# A helical minibinder against a single-stranded DNA-binding protein

The surface covered by this binder belongs to the single-stranded DNA-binding protein of Candidatus Cloacimonadota. It consists mostly of β-strands, where isoleucines, a valine and a histidine form a largely nonpolar patch. A tryptophan-bearing loop and a basic stretch with another tryptophan complete the site.

Target sequence: MADLKVPRLNRCIFSGRIGNEIELKYTPKGTPVVRLVVAVDRRYKDETEQWQTVTSWIDCVAWNKWAEFAANQVHKGSAVIIEGRIETRNWTDQNNQNRKAVEVIVDVMHTLEWRPRDEGSAPVNEEVPLPSEELAPQHTTSATTDDVPF

Starting binder, 92 residues in three helices: GPEEEYEEAVGFMIIAPLQLYKIFGDETETFKEFKRELAEILFDLEDEFDKLIDKDDEKARELIRRKRREFVRKYRKARRELRRELEEERRQ

In silico complex, binder last:
């Protein structure tokens, strides 16, 4: 195949909370690997005007430095941001059944740390009132149409 | 509606650490501080949005806009500092 007839892109970005206990494992060749399950919520209003939450449990695999990062910096309940690629894994089980799993391979992971109160970070006790007048969108919007140009 | 606006704003804010990592490459103290500030914005937005979504759509939208402005200020500060730090490293 000439390989340039279709651009090759496989990227996903999501955030969620880690739903499993983290266990660092190694392949037979010594490569570190961690399995992550990330709970990703979406809210919607159903036909009875009630808010509902749908949770997707996304299987992720972190290799090498990201496996070590996960083992050292991430725990069940951690809030994370993940960028990666979607891959399928196929195998034949012990009953000769073909199995297929969809997994996200982690390329970048960040934690969104929530600080417990006893770590010396005082909660912000400042109430920020919503000004009823202008919100200076002219100041923010017109001056910052140079938003994140990414 | 307000839920779609919330999701758009959160998505905008979540991409930021991914982009800063790609551009600057290191987890410096400046980058870590930005991530902490971002987490505070996102968690506060989630908490306050949940209180407003069923009661007052306009206040929910104003909350989103206010948090977005706060994010832009923090992001610009972090980007400037990271750029300055990278330039100092390259002079060596």
């Amino acid at each position: 195949m000439a390989d340039l007839k279709v651009p090759r892109l496989n990227r996903c970005i999501f955030s969620g909370r880690i739903g499993n206990e983290i266990e660092l494992k190694y392949t037979p060749k010594g490569t570190p690997v961690v399995r992550l399950v990330v709970a990703v919520d979406r809210r919607y209003k159903d036909e009875t005007e009630q808010w509902q939450t749908v949770t997707s449990w996304i299987d992720c695999v972190a290799w090498n430095k990201w496996a070590e990062f996960a083992a050292n910096q991430v725990h069940k309940g951690s809030a994370v941001i993940i960028e990666g690629r979607i891959e399928t894994r196929n195998w034949t089980d012990q009953n000769n059944q073909n199995r297929k799993a969809v997994e996200v391979i982690v390329d970048v992971m960040h934690t969104l740390e929530w600080r417990p109160r006893d770590e010396g970070s005082a909660p912000v006790n400042e109430e920020v009132p919503l000004p009823s007048e202008e919100l200076a969108p002219q100041h923010t919007t017109s001056a910052t149409t140079d938003d994140v140009p990414f | 509606g307000p839920e779609e606006e919330y999701e758009e704003a959160v998505g905008f804010m979540i991409i930021a650490p991914l982009q800063l990592y790609k551009i600057f490459g290191d987890e410096t103290e400046t980058f870590k501080e930005f991530k902490r500030e971002l987490a505070e914005i996102l968690f506060d937005l989630e908490d306050e949005f949940d209180k407003l979504i069923d009661k007052d759509d306009e206040k929910a939208r104003e909350l989103i806009r206010r948090k977005r402005r706060e994010f832009v200020r923090k992001y610009r500060k972090a980007r400037r500092e990271l750029r300055r730090e990278l330039e100092e490293e390259r002079r060596q």

All structures and binding outcomes here were computed, and none was measured in an assay. Each variant was built on the current lead, initially the starting binder, and compared with it.

## The central strands and the flanking tryptophans

The mutation E3→Q neutralized a helix 1 glutamate that lay against target W51. Predicted affinity held, and the starting binder remained the lead. The binder settled a little differently, with Q3 touching target R43 as well as W51, so the negative charge appeared dispensable.

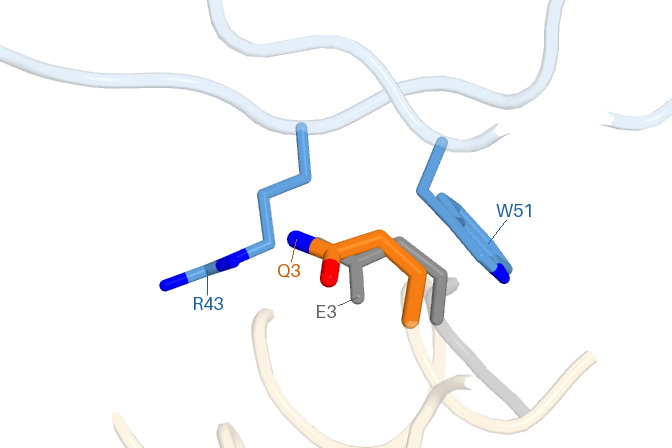
Binder E3→Q beside target R43 and W51, with the old side chain gray, the new one orange and target residues blue. Dashes in these pictures mark polar contacts in a single prediction; some don't hold up in repeat predictions, and the text doesn't count them.

L18→F replaced a helix 1 leucine nestled among target I13, I81, E83 and V108. The modelled complex was less tight than the lead's, and the binder could no longer be placed reliably. Both side chains are hydrophobic, so shape was the likely cause: a flat, rigid ring may fit these strands less well than leucine.

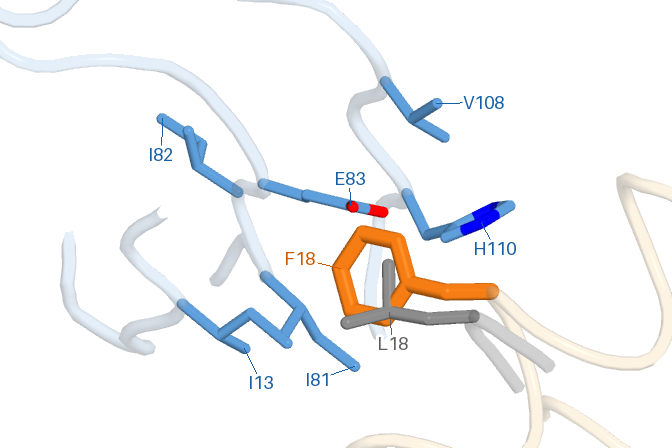
Binder L18→F among target I13, I81, E83, V108 and H110.

In Q19→Y/R36→E/F43→I/V72→S, binder F43 had rested on target A79 and W114, and binder R36 had been near the similarly charged target R115. The other positions had no consistent partner. This variant was predicted to be looser than the lead, and it found no dependable placement. Losing the ring beside W114 may have mattered, but that mutation was not isolated.

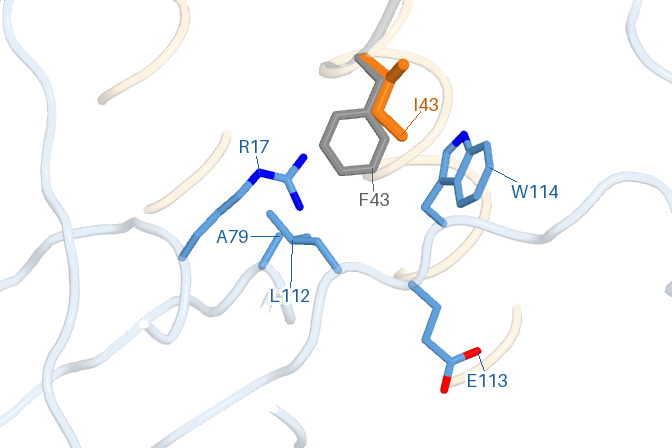
Binder F43→I, laid onto the earlier design's pose, near target A79, L112 and W114.

I53→W enlarged a helix 2 residue that leaned on target W51. The mutation was binding-neutral in the prediction and was not kept. The binder moved, W53 reached target R43 and W51, and binder I14 picked up target S15. The extra bulk was apparently tolerated without being useful.

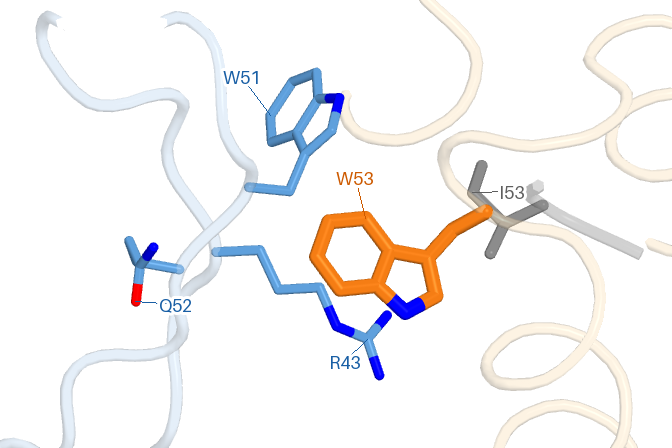
Binder I53→W with target R43, W51 and Q52.

E27→D/F43→Y/I53→A/D54→E altered a noncontacting loop residue, the ring on target A79 and W114, and two partners of target W51: binder I53, which touched it, and D54, which hydrogen-bonded to it. The prediction was a worse binder, with no well-defined position on the target. A hydroxyl at a nonpolar contact or reduced coverage of W51 could each have contributed.

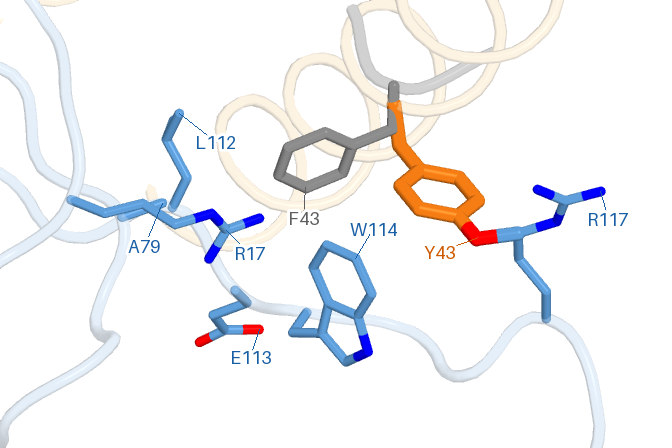
Binder F43→Y near target A79, L112 and W114.

E3→Q/K59→A paired the earlier mutation beside target W51 with removal of a helix 3 lysine that lacked a target partner. Computed affinity stayed level, and the lead was unchanged. In a shifted complex, Q3 still met W51, A59 remained uninvolved, and the backbone of binder P17 gained a hydrogen bond to target H110, to no evident benefit.

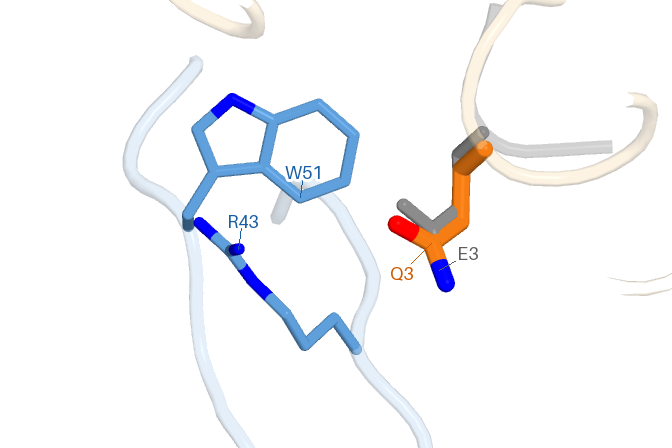
Binder E3→Q next to target R43 and W51.

E40→R/I53→L reversed the charge of an unengaged helix 2 residue and reshaped the side chain on target W51. The complex was predicted to bind more tightly, and this variant became the current lead. R40 now lay against target W114, while L53 kept the W51 contact. Arginine often pairs well with an indole ring, which offers a plausible reason, although either mutation could have been responsible.

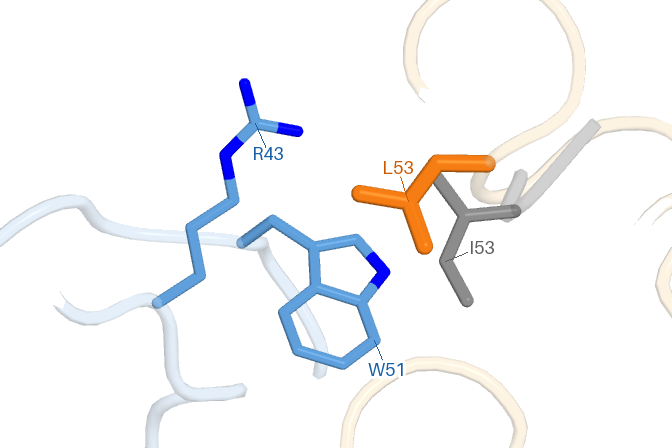
Binder I53→L beside target R43 and W51.

## Helix 1 and the basic stretch around target W51

In E3→Q/I15→R/F49→L/D57→E, binder E3 had touched target W51 and binder I15 had touched target I13, while F49 and D57 had no lasting contacts. The variant was modelled as far tighter than the lead, and all four mutations were carried forward.

E57 formed a salt bridge with target K45 and a hydrogen bond to W51, perhaps because glutamate reaches farther than aspartate. Q3 and L49 met target R43, and R15 stayed on I13. Binder P2 also reached W51, and binder E7 paired with target R42. Meanwhile, binder D54 gave up its bonds to K45 and W51, and binder L42 left target L112. Better engagement of the basic stretch probably helped. Since E3→Q alone had been neutral, it was unlikely to be the whole explanation.

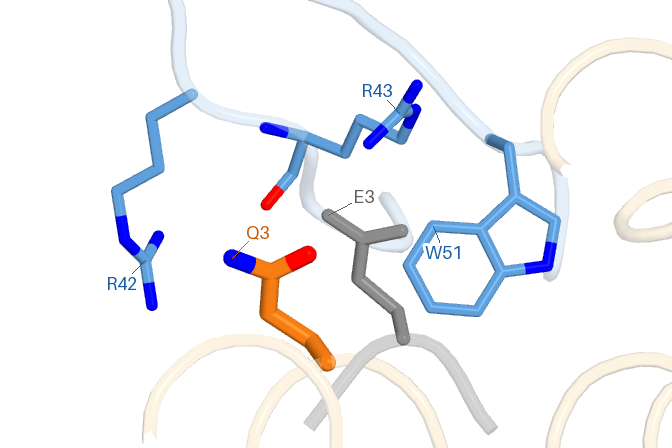
Binder E3→Q with target R42, R43 and W51.

I14→L moved the branch point of a side chain resting on target I81. This hindered predicted binding. L14 kept I81 and added target S15, and binder L42 regained target L112, so the contacts did not explain the decline.

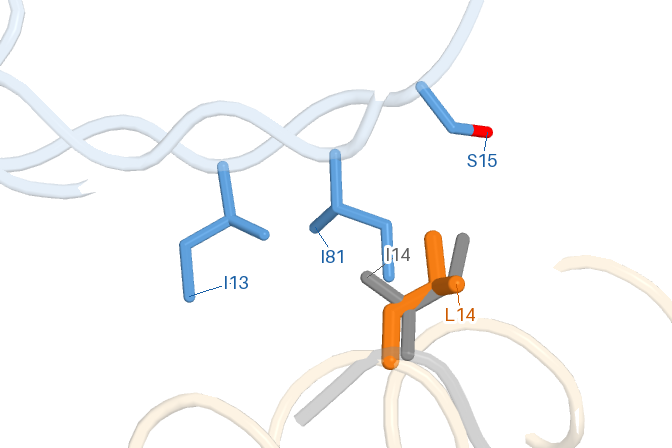
Binder I14→L among target I13, S15 and I81.

Y6→Q replaced a helix 1 tyrosine that only grazed target R43. The result was a worse predicted binder. Q6 hydrogen-bonded to R43, but the binder moved, and its L53 took over the R43 contact from L49. The tyrosine may have helped position the helices despite touching the target so lightly.

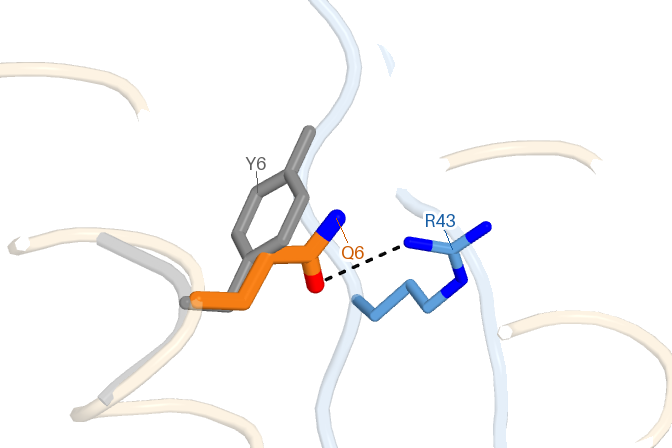
Binder Y6→Q beside target R43, with the old binder laid onto the new pose.

Y6→D/A39→M changed the same tyrosine together with a helix 2 alanine that sat against target L112. Predicted affinity fell sharply, and no reliable binding arrangement emerged. Losing the tyrosine had already been costly, and methionine may also have crowded the target loop, though their shares could not be separated.

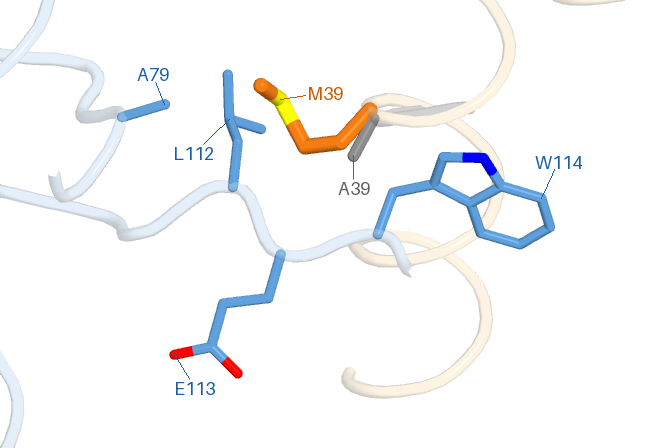
Binder A39→M, laid onto the earlier design's pose, near target A79, L112, E113 and W114.

## The patch around target I81 and H110

P17→F replaced a helix 1 proline that touched target H110 and made a backbone hydrogen bond to it. The modelled complex bound far more tightly, and this variant became the current lead. F17 spanned target I81 and H110, and binder K35 gained a hydrogen bond to the backbone of target T111. Binder L18 withdrew from target E83, V108 and H110. The ring probably covered the nonpolar patch better, and removing a proline may also have steadied the helix.

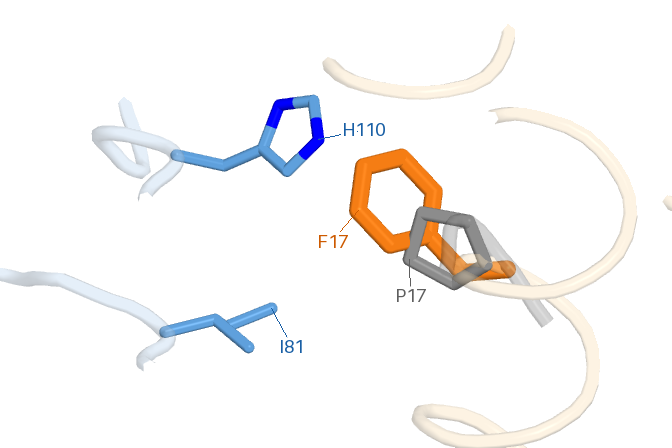
Binder P17→F with target I81 and H110, the old binder laid onto the new pose.

E7→Q/L18→Y/K22→R/K51→Y altered the salt bridges from binder E7 to target R42 and from binder K22 to target E83, the leucine on target I13 and I81, and an unengaged lysine. The variant was predicted to be far looser than the lead. R22 preserved its bridge, Q7 lost its partner, and Y18 spread onto target E83, V108 and H110. Farther away, binder Q3 left target W51, and binder E46 and L49 left target R43. Together with L18→F, this suggested that a ring at position 18 disturbs the binder's seating, though the other mutations may have contributed.

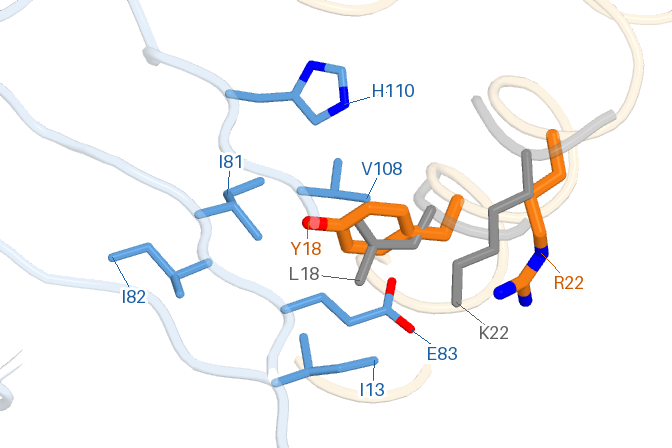
Binder L18→Y/K22→R among target I13, I81, E83, V108 and H110.

## Helix 2 and the edges of the interface

D50→S removed a carboxylate that formed a salt bridge with target R43. The mutation was binding-neutral in the model, and the lead kept D50. S50 found no regular partner. The bridge may have been redundant because binder E46 also paired with R43.

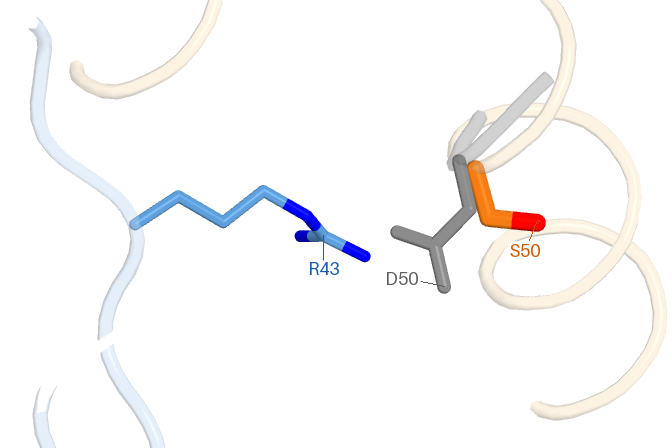
Binder D50→S beside target R43.

In L53→K/D54→S, the leucine had lain against target W51 and made a backbone hydrogen bond to it, whereas the aspartate had only brushed it. The prediction was a worse binder. S54 touched W51, but K53 disengaged, binder P2 lost W51, and binder E46 and L49 lost target R43. Isoleucine, tryptophan and leucine had all been accommodated at position 53, so the site probably prefers a sizeable hydrophobic residue.

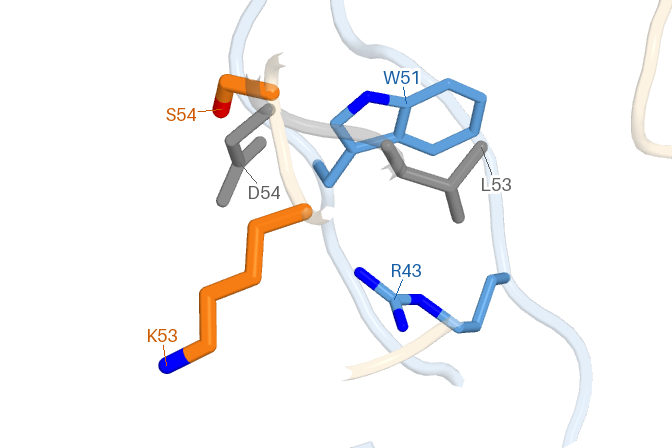
Binder L53→K/D54→S with target R43 and W51.

F31→Q/D44→I replaced a ring lying on target H110 and an aspartate at the fringe of target W114. Computed affinity held, and neither mutation was kept. Q31 left the target while I44 settled against W114. As the binder shifted, its Y21 lost target V108 and its K35 lost the bond to target T111. A gain may have offset a loss, or neither position mattered much.

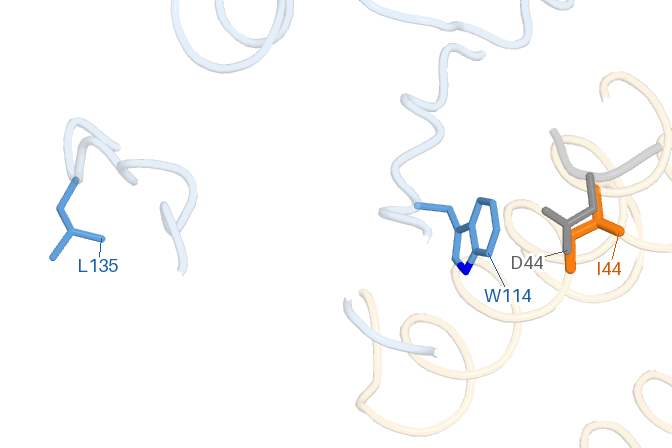
Binder D44→I with target W114 and L135.

P2→V/K35→R/A39→E/R40→L changed the binder's contacts with, respectively, target W51, H110 and T111, L112, and W114. The variant was expected to be looser than the lead. In the shifted complex V2 retained W51, but R35 only skimmed its partners and L40 lost W114. E39 hydrogen-bonded to the backbone of target E113 while bringing their negative charges close. Binder F31, F43 and L49 also lost contacts. Repulsion and a poorer fit along the loop were plausible causes, with no single mutation clearly responsible.

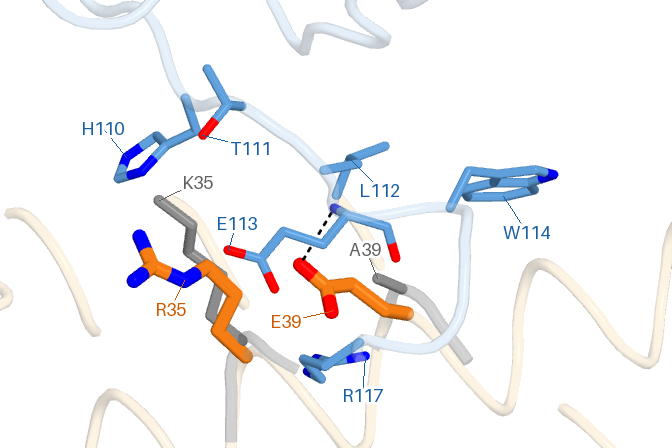
Binder K35→R/A39→E along target H110, T111, L112, E113 and W114.

E7→T replaced the helix 1 glutamate paired with target R42. The variant was predicted to be on par with the lead, which stayed as it was. The binder moved and T7 made no persistent contact, suggesting that this salt bridge contributed little. It also made E7→Q a less likely cause of the earlier steep decline.

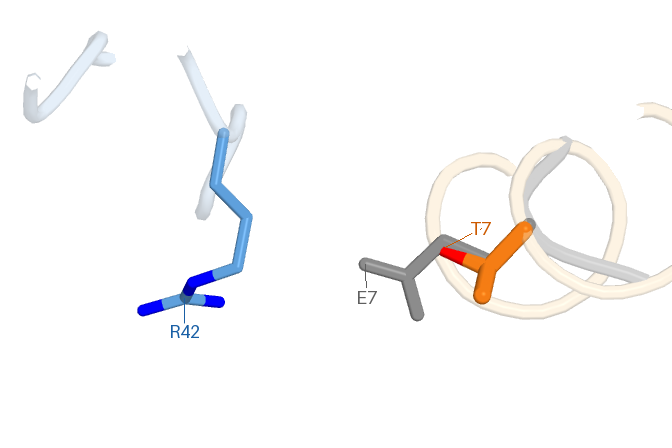
Binder E7→T beside target R42.

## The whole interface

The best design carried E3→Q/I15→R/P17→F/E40→R/F49→L/I53→L/D57→E. It was predicted to bind far better than the starting binder, with a confidently modelled interface.

Final sequence: GPQEEYEEAVGFMIRAFLQLYKIFGDETETFKEFKRELARILFDLEDELDKLLDKDEEKARELIRRKRREFVRKYRKARRELRRELEEERRQ

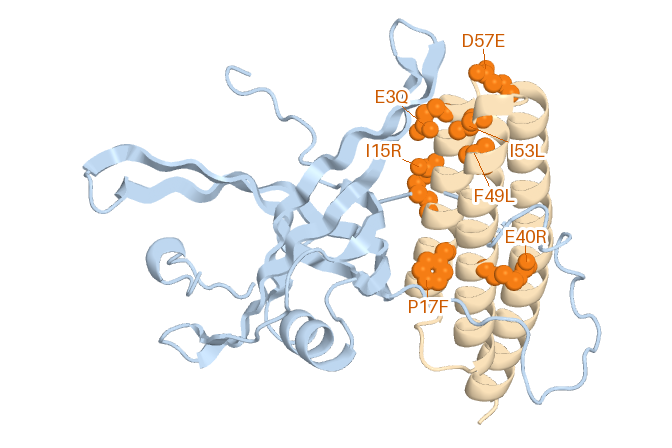
The final complex, with the target pale blue, the binder pale orange and side chains that differ from the start shown as orange spheres.

The predictions favor a closely fitted hydrophobic face over target I13, I81 and H110. Phenylalanine at binder position 17 gave the only gain traced to a single mutation, and isoleucine at 14 and leucine at 18 each outperformed a hydrophobic substitute. Binder Y21 extends this face to target V108.

On the flanks, the evidence comes mostly from combined mutations. Along target T111 to W114, the predictions favor binder K35 for its hydrogen bond, a small residue at 39, and R40 and F43 against the tryptophan. Around target R43, K45 and W51, they favor leucines at binder positions 49 and 53 and a glutamate at 57 that reaches both K45 and W51.

They argue against an aromatic ring at binder position 18 and a smaller polar residue in place of Y6, and more tentatively against bulk or negative charge at 39, replacing F43, and a tiny or charged residue at 53. The salt bridges from binder E7 and D50 were individually dispensable, and simply adding contacts did not reliably improve predicted binding.